# Shaping a nanobody against proteasome assembly chaperone 3

This nanobody covers a mostly helical surface of proteasome assembly chaperone 3 from Digenea: the C-terminal helix, a neighbouring helix, and the loop and strand residues beside them.

Target sequence: MKFPVTSTTELALLDGDVHIHILKIEFSDHLIISLSENGKLGDLVLSIKQHDPASLTGNPMIVRSVDTRTILGVEKMNSHLLTRQIEQALNTEKTILVSTNLRKDVSFKDAQLICERLTEM

Starting nanobody: EVQLVESGGGVVQPGGSLRLSCAASGFYFGAIQLSWVRQAPGKGPEWVSRIRAVTLETYYADSVKGRFTISRDNSKNTLYLQMNSLRPEDTALYYCARWDHRRKGFISSSQGTLVTVSS

Every structure here is computed, and every gain or loss is an estimate rather than a measurement. Numbering runs sequentially along each chain, not by an antibody scheme.

At the start, the binder's Gln33, Arg52, Ala53, Val54 and Trp99 lie along the C-terminal helix, while its Tyr28 rests on the neighbouring one. Each round is built on the best design so far, called the baseline, and compared with it.

## The two helices and the loops that face them

Round 1 changes the binder's Ala31 to Val, and the modelled interaction gets stronger. Alanine, in CDR1, only grazes the target's Gln112, Cys115, Glu116 and Thr119. Valine packs against Gln112, Cys115 and Glu116 and reaches Ala89 on the other helix, so its extra methyl groups probably fill spare room between the helices. Nearby, the binder's Gln33 and Trp99 gain packing against target Glu120, and its Val54 against target Glu116. Val31 joins the baseline.

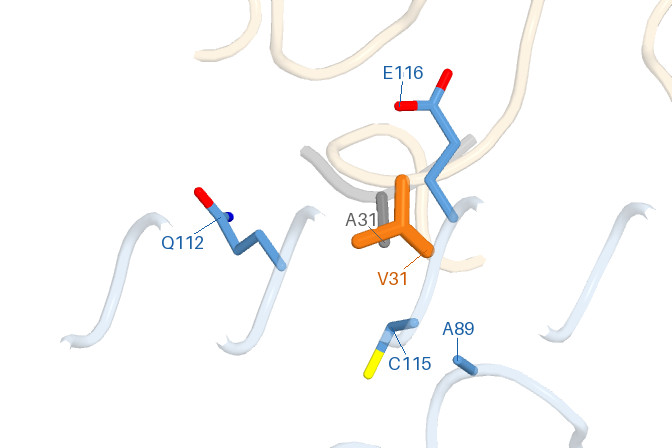
Ala31 to Val, with the old side chain gray, the new one orange, and target Ala89, Gln112, Cys115 and Glu116 blue. Each close-up shows one of several predicted models, with close polar atoms joined by dashes; the description keeps to bonds found in a majority of the models.

In round 2, the binder's Val54 to Asp makes predicted binding much weaker. Valine, in CDR2, nestles among target Lys109, Gln112, Leu113 and Glu116, whereas the aspartate variant has no reliable placement. A carboxylate is plausibly a poor match for a spot lined by leucine and the carbon stems of polar side chains, especially beside a glutamate. Val54 stays.

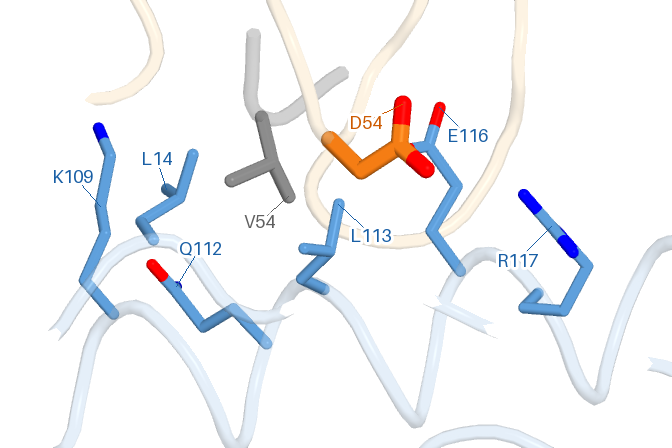
Val54 to Asp, overlaid on the baseline pose among target Lys109, Gln112, Leu113 and Glu116.

Round 3 takes the binder's His101 to Ile, and the modelled interaction gets far weaker. This CDR3 histidine hydrogen-bonds to the backbone of target Leu90 and leans on Thr119. Isolineucine's side chain cannot make that bond, and it sits against target Glu120 instead. The binder's Trp99 also loses its hydrogen bond and packing with target Thr119, and its Gln33 stops packing against Glu120. This suggests that a polar anchor here helps seat the whole loop. The mutation is dropped.

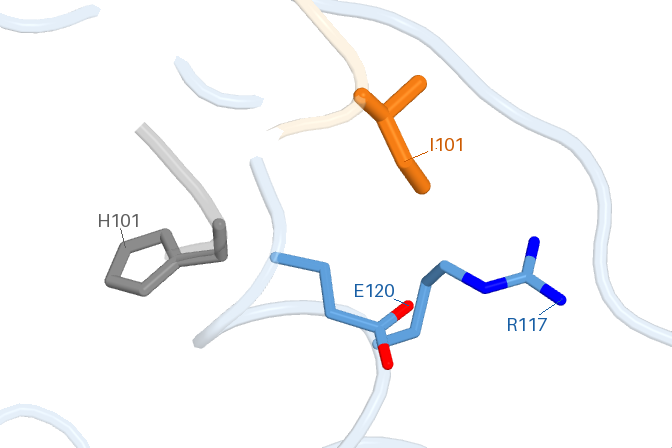
His101 to Ile near target Arg117 and Glu120, with the old binder overlaid on the new pose.

Round 4 pairs Val31 to Ala with Ala53 to Pro in the binder, and predicted binding is much weaker. No dependable pose emerges. Alanine gives up the valine's reach between the helices, while proline constrains the backbone where Ala53 hydrogen-bonds to target Glu116. The starting design docks with Ala31, so that reversal alone seems insufficient to explain the result. Neither mutation is kept.

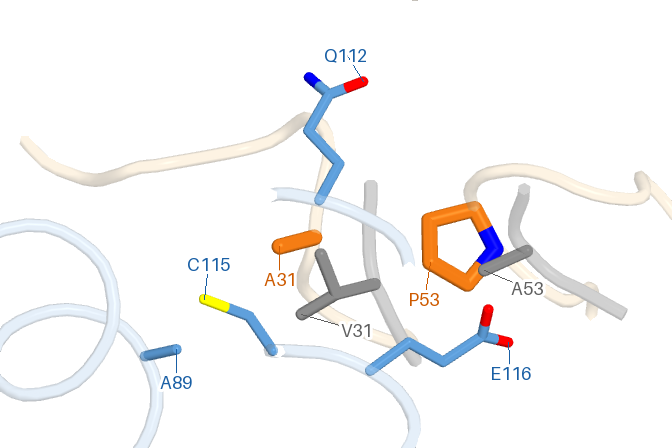
Val31 to Ala and Ala53 to Pro, with target Ala89, Gln112, Cys115 and Glu116.

## Around the acidic face of the C-terminal helix

With the binder's Tyr28 to Arg and Arg52 to Tyr in round 5, the modelled interaction gets far weaker. In the baseline, Tyr28 lies against target Gln88 and Ala89, and Arg52 forms salt bridges with target Glu116 and Glu120. The variant cannot be placed with confidence. Losing the charge pairing is a likely cost, though it cannot be separated from losing the ring at position 28. The baseline stands.

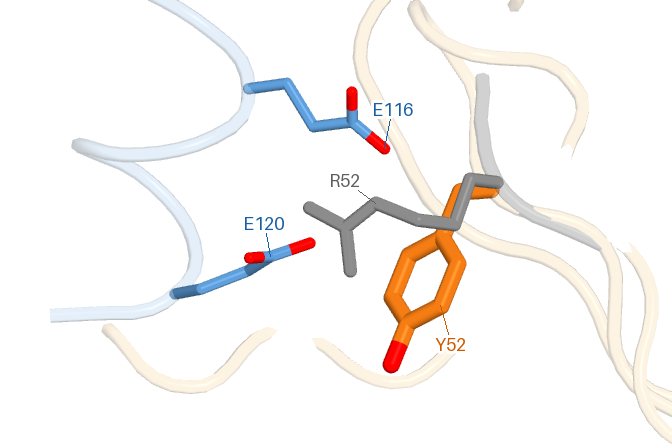
Arg52 to Tyr, overlaid on the baseline pose beside target Glu116 and Glu120.

Round 6 changes only the binder's Val54 to Ile, and predicted binding is much weaker. Valine's fit against target Lys109, Gln112, Leu113 and Glu116 gives way to an uncertain pose. Isoleucine is also hydrophobic and branched, and just one carbon larger, so the site appears to select for size as well as chemistry. Valine is retained.

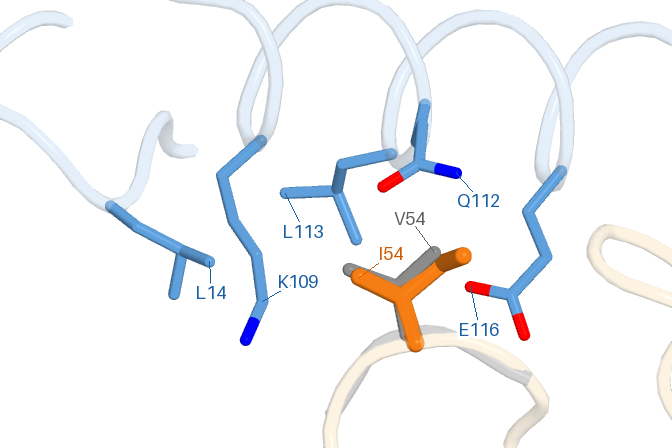
Val54 to Ile among target Leu14, Lys109, Gln112, Leu113 and Glu116.

The binder's Ala53 to Lys, in round 7, leaves the modelled interaction far weaker. Alanine sits directly against target Glu116 and bonds to it through the backbone. Lysine could in principle pair with that glutamate, but no credible pose results. There is probably too little room for a long side chain, and Ala53 stays.

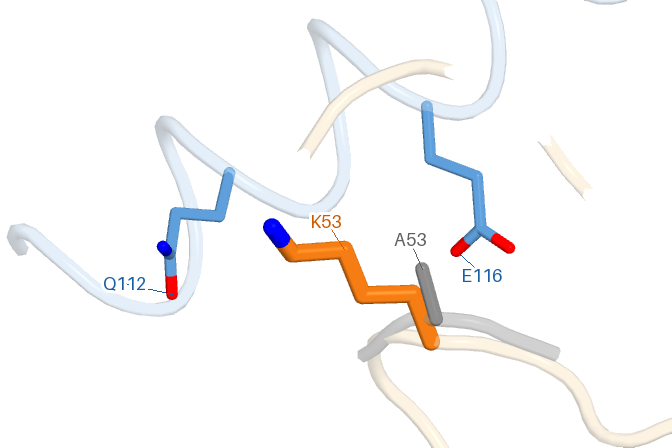
Ala53 to Lys, overlaid on the baseline pose by target Gln112 and Glu116.

Round 8 combines the binder's Tyr28 to Phe and Gln33 to Arg, and predicted binding is much weaker. Tyr28 covers target Gln88 and Ala89, while Gln33 touches and hydrogen-bonds to target Glu120. Phenylalanine keeps the ring but lacks the hydroxyl, and arginine may be too long for glutamine's place despite its complementary charge. Without a trustworthy pose, the contacts cannot say which matters more. Both are discarded.

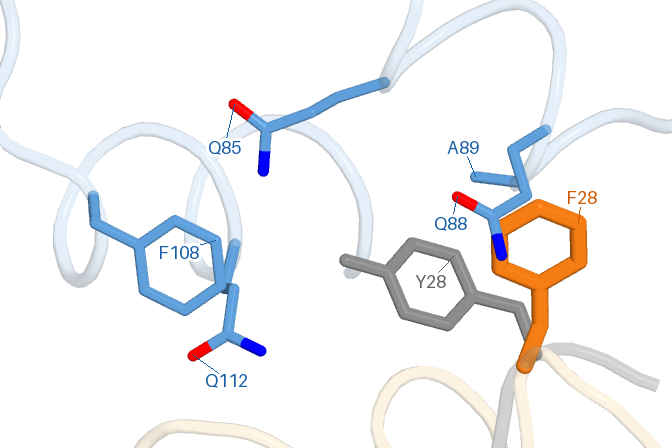
Tyr28 to Phe, overlaid on the baseline pose near target Gln85, Gln88 and Ala89.

## The strand edge and the central helical patch

In round 9, the binder takes His101 to Arg and Ile107 to Val, and the modelled interaction gets stronger. Arginine gives up histidine's bond to the backbone of target Leu90, but still rests on Thr119 and forms a salt bridge with Glu26 on a target strand. That pairing may outweigh the nearby positive charge of target Lys24 and the packing lost between binder Gln33 and target Glu120, and between binder Lys104 and target Met121. Binder position 107 makes no lasting contact before or after, so arginine is the likelier contributor, though it is not tested alone. Both mutations enter the baseline.

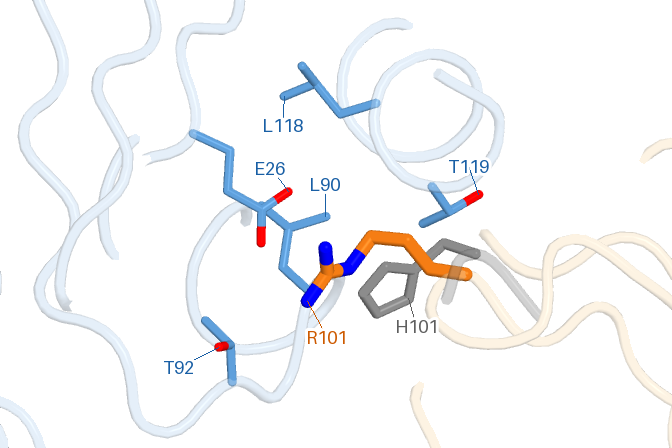
His101 to Arg, with target Glu26, Leu90, Thr92 and Thr119.

Round 10 brings the binder's Arg52 to Asn and Ala53 to His, and predicted binding is far weaker. Asparagine cannot reproduce the salt bridges to target Glu116 and Glu120, and histidine puts a ring where alanine fits closely against Glu116. Either could explain why the variant finds no convincing pose. Neither is carried forward.

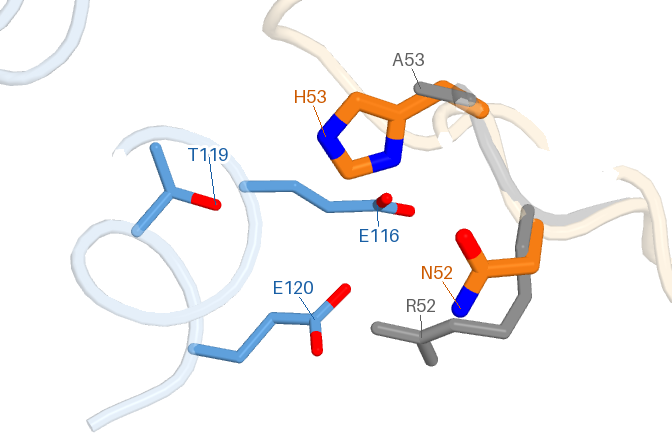
Arg52 to Asn and Ala53 to His, overlaid on the baseline pose by target Glu116, Thr119 and Glu120.

After the binder's Tyr28 to Leu and Val54 to Lys in round 11, the modelled interaction gets much weaker. In this baseline, Tyr28 adds a hydrogen bond to target Gln85 to its packing, and Val54 adds a backbone bond to target Glu116. The variant's placement is unresolved. Leucine lacks the tyrosine hydroxyl, and lysine probably overfills a site that already disfavors isoleucine. The baseline is unchanged.

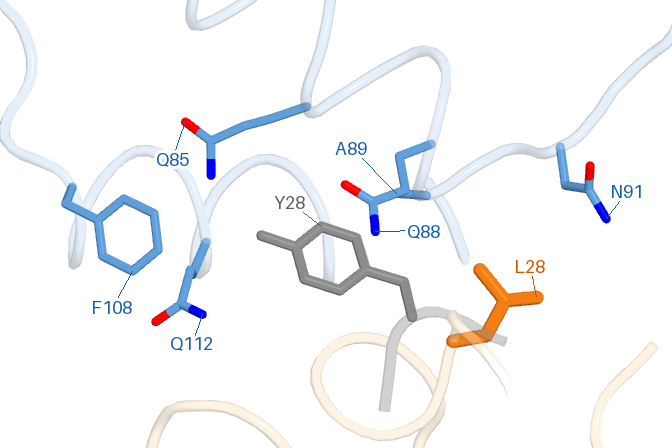
Tyr28 to Leu, overlaid on the baseline pose near target Gln85, Gln88 and Ala89.

Round 12 changes the binder's Val31 to Leu and Arg52 to Tyr, giving much weaker predicted binding. Again there is no reliable pose. Leucine may crowd the space valine fills between target Ala89 and Cys115, but tyrosine also removes the salt bridges to Glu116 and Glu120, so a size limit at binder position 31 remains unproven. Both are set aside.

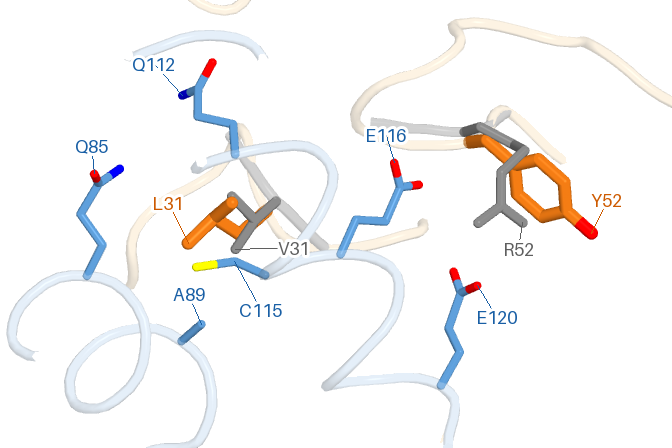
Val31 to Leu and Arg52 to Tyr, overlaid on the baseline pose with target Ala89, Cys115, Glu116 and Glu120.

In round 13, the binder's Ala53 to Pro and Arg101 to Ala make the modelled interaction weaker. Proline still touches target Glu116 but has no amide hydrogen to donate, and the backbone bonds from binder positions 53 and 54 to that glutamate disappear. Alanine keeps contact with target Thr119 but loses the salt bridge to Glu26. Since packing survives at both sites, the missing polar contacts are the likely cost. The baseline keeps Ala53 and Arg101.

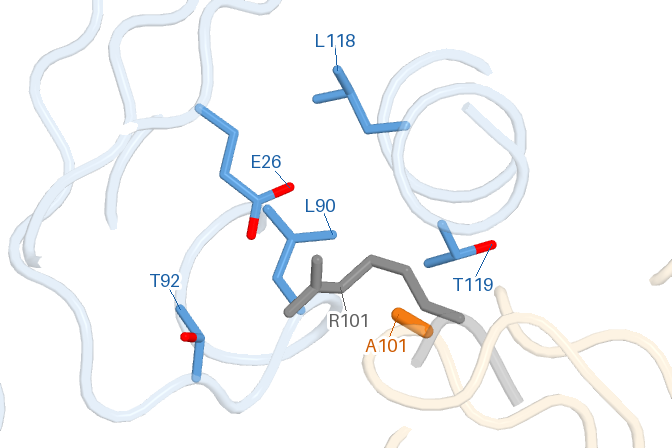
Arg101 to Ala, with target Glu26, Leu90, Thr92 and Thr119.

Round 14 pairs the binder's Tyr28 to Leu with Arg52 to Thr, and predicted binding is far weaker. Leucine replaces the ring and hydroxyl that meet target Gln85, Gln88 and Ala89, while short, neutral threonine cannot form salt bridges to Glu116 and Glu120. The pose is too uncertain to divide the loss between them, and neither is adopted.

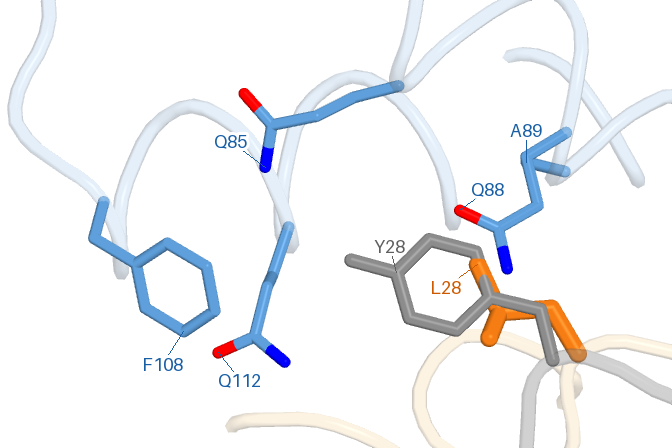
Tyr28 to Leu beside target Gln85, Gln88, Ala89 and Phe108.

With the binder's Arg52 to Asn and Val54 to Trp in round 15, the modelled interaction gets much weaker. The charge facing target Glu116 and Glu120 is gone, and a bulky indole replaces the valine beside target Gln112 and Leu113. Lost attraction and crowding could both account for the lack of a settled pose. The baseline holds.

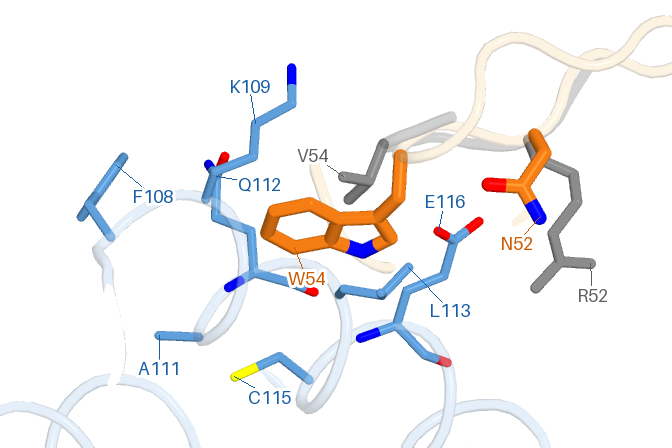
Val54 to Trp and Arg52 to Asn, overlaid on the baseline pose by target Lys109, Gln112, Leu113 and Glu116.

## The margins of the interface

Round 16 changes the binder's Leu34 to Met and Thr55 to Leu, and predicted binding is stronger. Threonine only brushes target Leu113, whereas leucine packs against both Leu113 and the loop residue Leu14. A longer, nonpolar side chain plausibly covers this hydrophobic patch better. Binder position 34 has no persistent target contact in either form, though an indirect contribution is possible. Both mutations are kept.

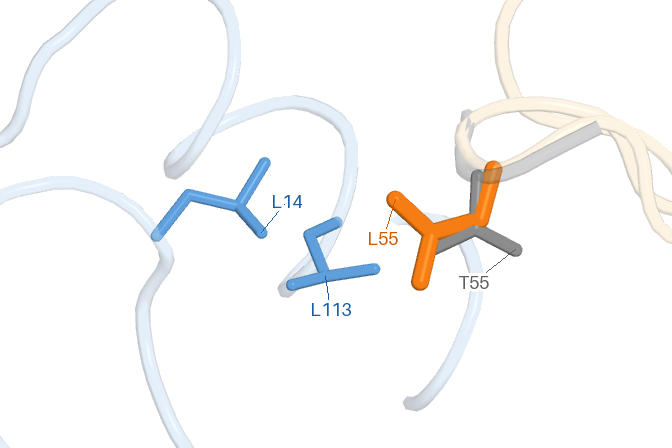
Thr55 to Leu beside target Leu14 and Leu113.

In round 17, the binder's Ile32 to Ser and Arg102 to Lys make the modelled interaction weaker. Isoleucine rests against target Thr119, while serine makes no steady contact, and the binder's Trp99 loses its packing on Thr119 too. Arg102 only skims target Asn91, and lysine makes no lasting contact. Reduced packing around Thr119 seems the larger cost, although the mutations are not separated. Neither is kept.

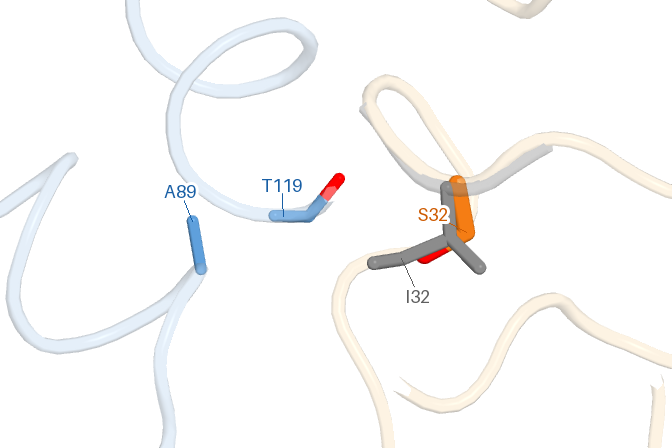
Ile32 to Ser, with target Ala89 and Thr119.

## The interface as a whole

The best design is the baseline from round 16, with far stronger predicted binding than the start. It carries Ala31 to Val, Leu34 to Met, Thr55 to Leu, His101 to Arg and Ile107 to Val.

Final nanobody: EVQLVESGGGVVQPGGSLRLSCAASGFYFGVIQMSWVRQAPGKGPEWVSRIRAVLLETYYADSVKGRFTISRDNSKNTLYLQMNSLRPEDTALYYCARWDRRRKGFVSSSQGTLVTVSS

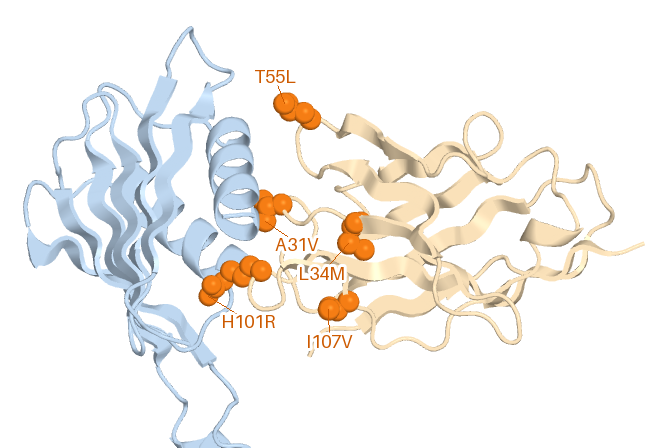
The final complex, with the target pale blue, the binder pale orange, and side chains that differ from the start as orange spheres.

The predictions favor a binder that complements the target's glutamates. Binder Arg52 pairs with target Glu116 and Glu120, binder Gln33 hydrogen-bonds to Glu120, and binder Arg101 reaches target Glu26. The backbone at binder positions 53 and 54 also bonds to Glu116, with alanine and valine the preferred side chains there.

Around these polar contacts, the models favor closely sized packing groups on the binder: Val31 between the helices, Leu55 over target Leu14 and Leu113, Ile32 and Trp99 against target Thr119, and Tyr28 along target Gln85, Gln88 and Ala89.

The clearest things to avoid in the binder, judging from single mutations, are acid or extra bulk at 54, a long side chain such as lysine at 53, and isoleucine in place of a polar residue at 101. Replacing Tyr28 or Arg52, shrinking Ile32, or putting proline at 53 also goes with weaker predicted binding, though that evidence comes only from paired mutations.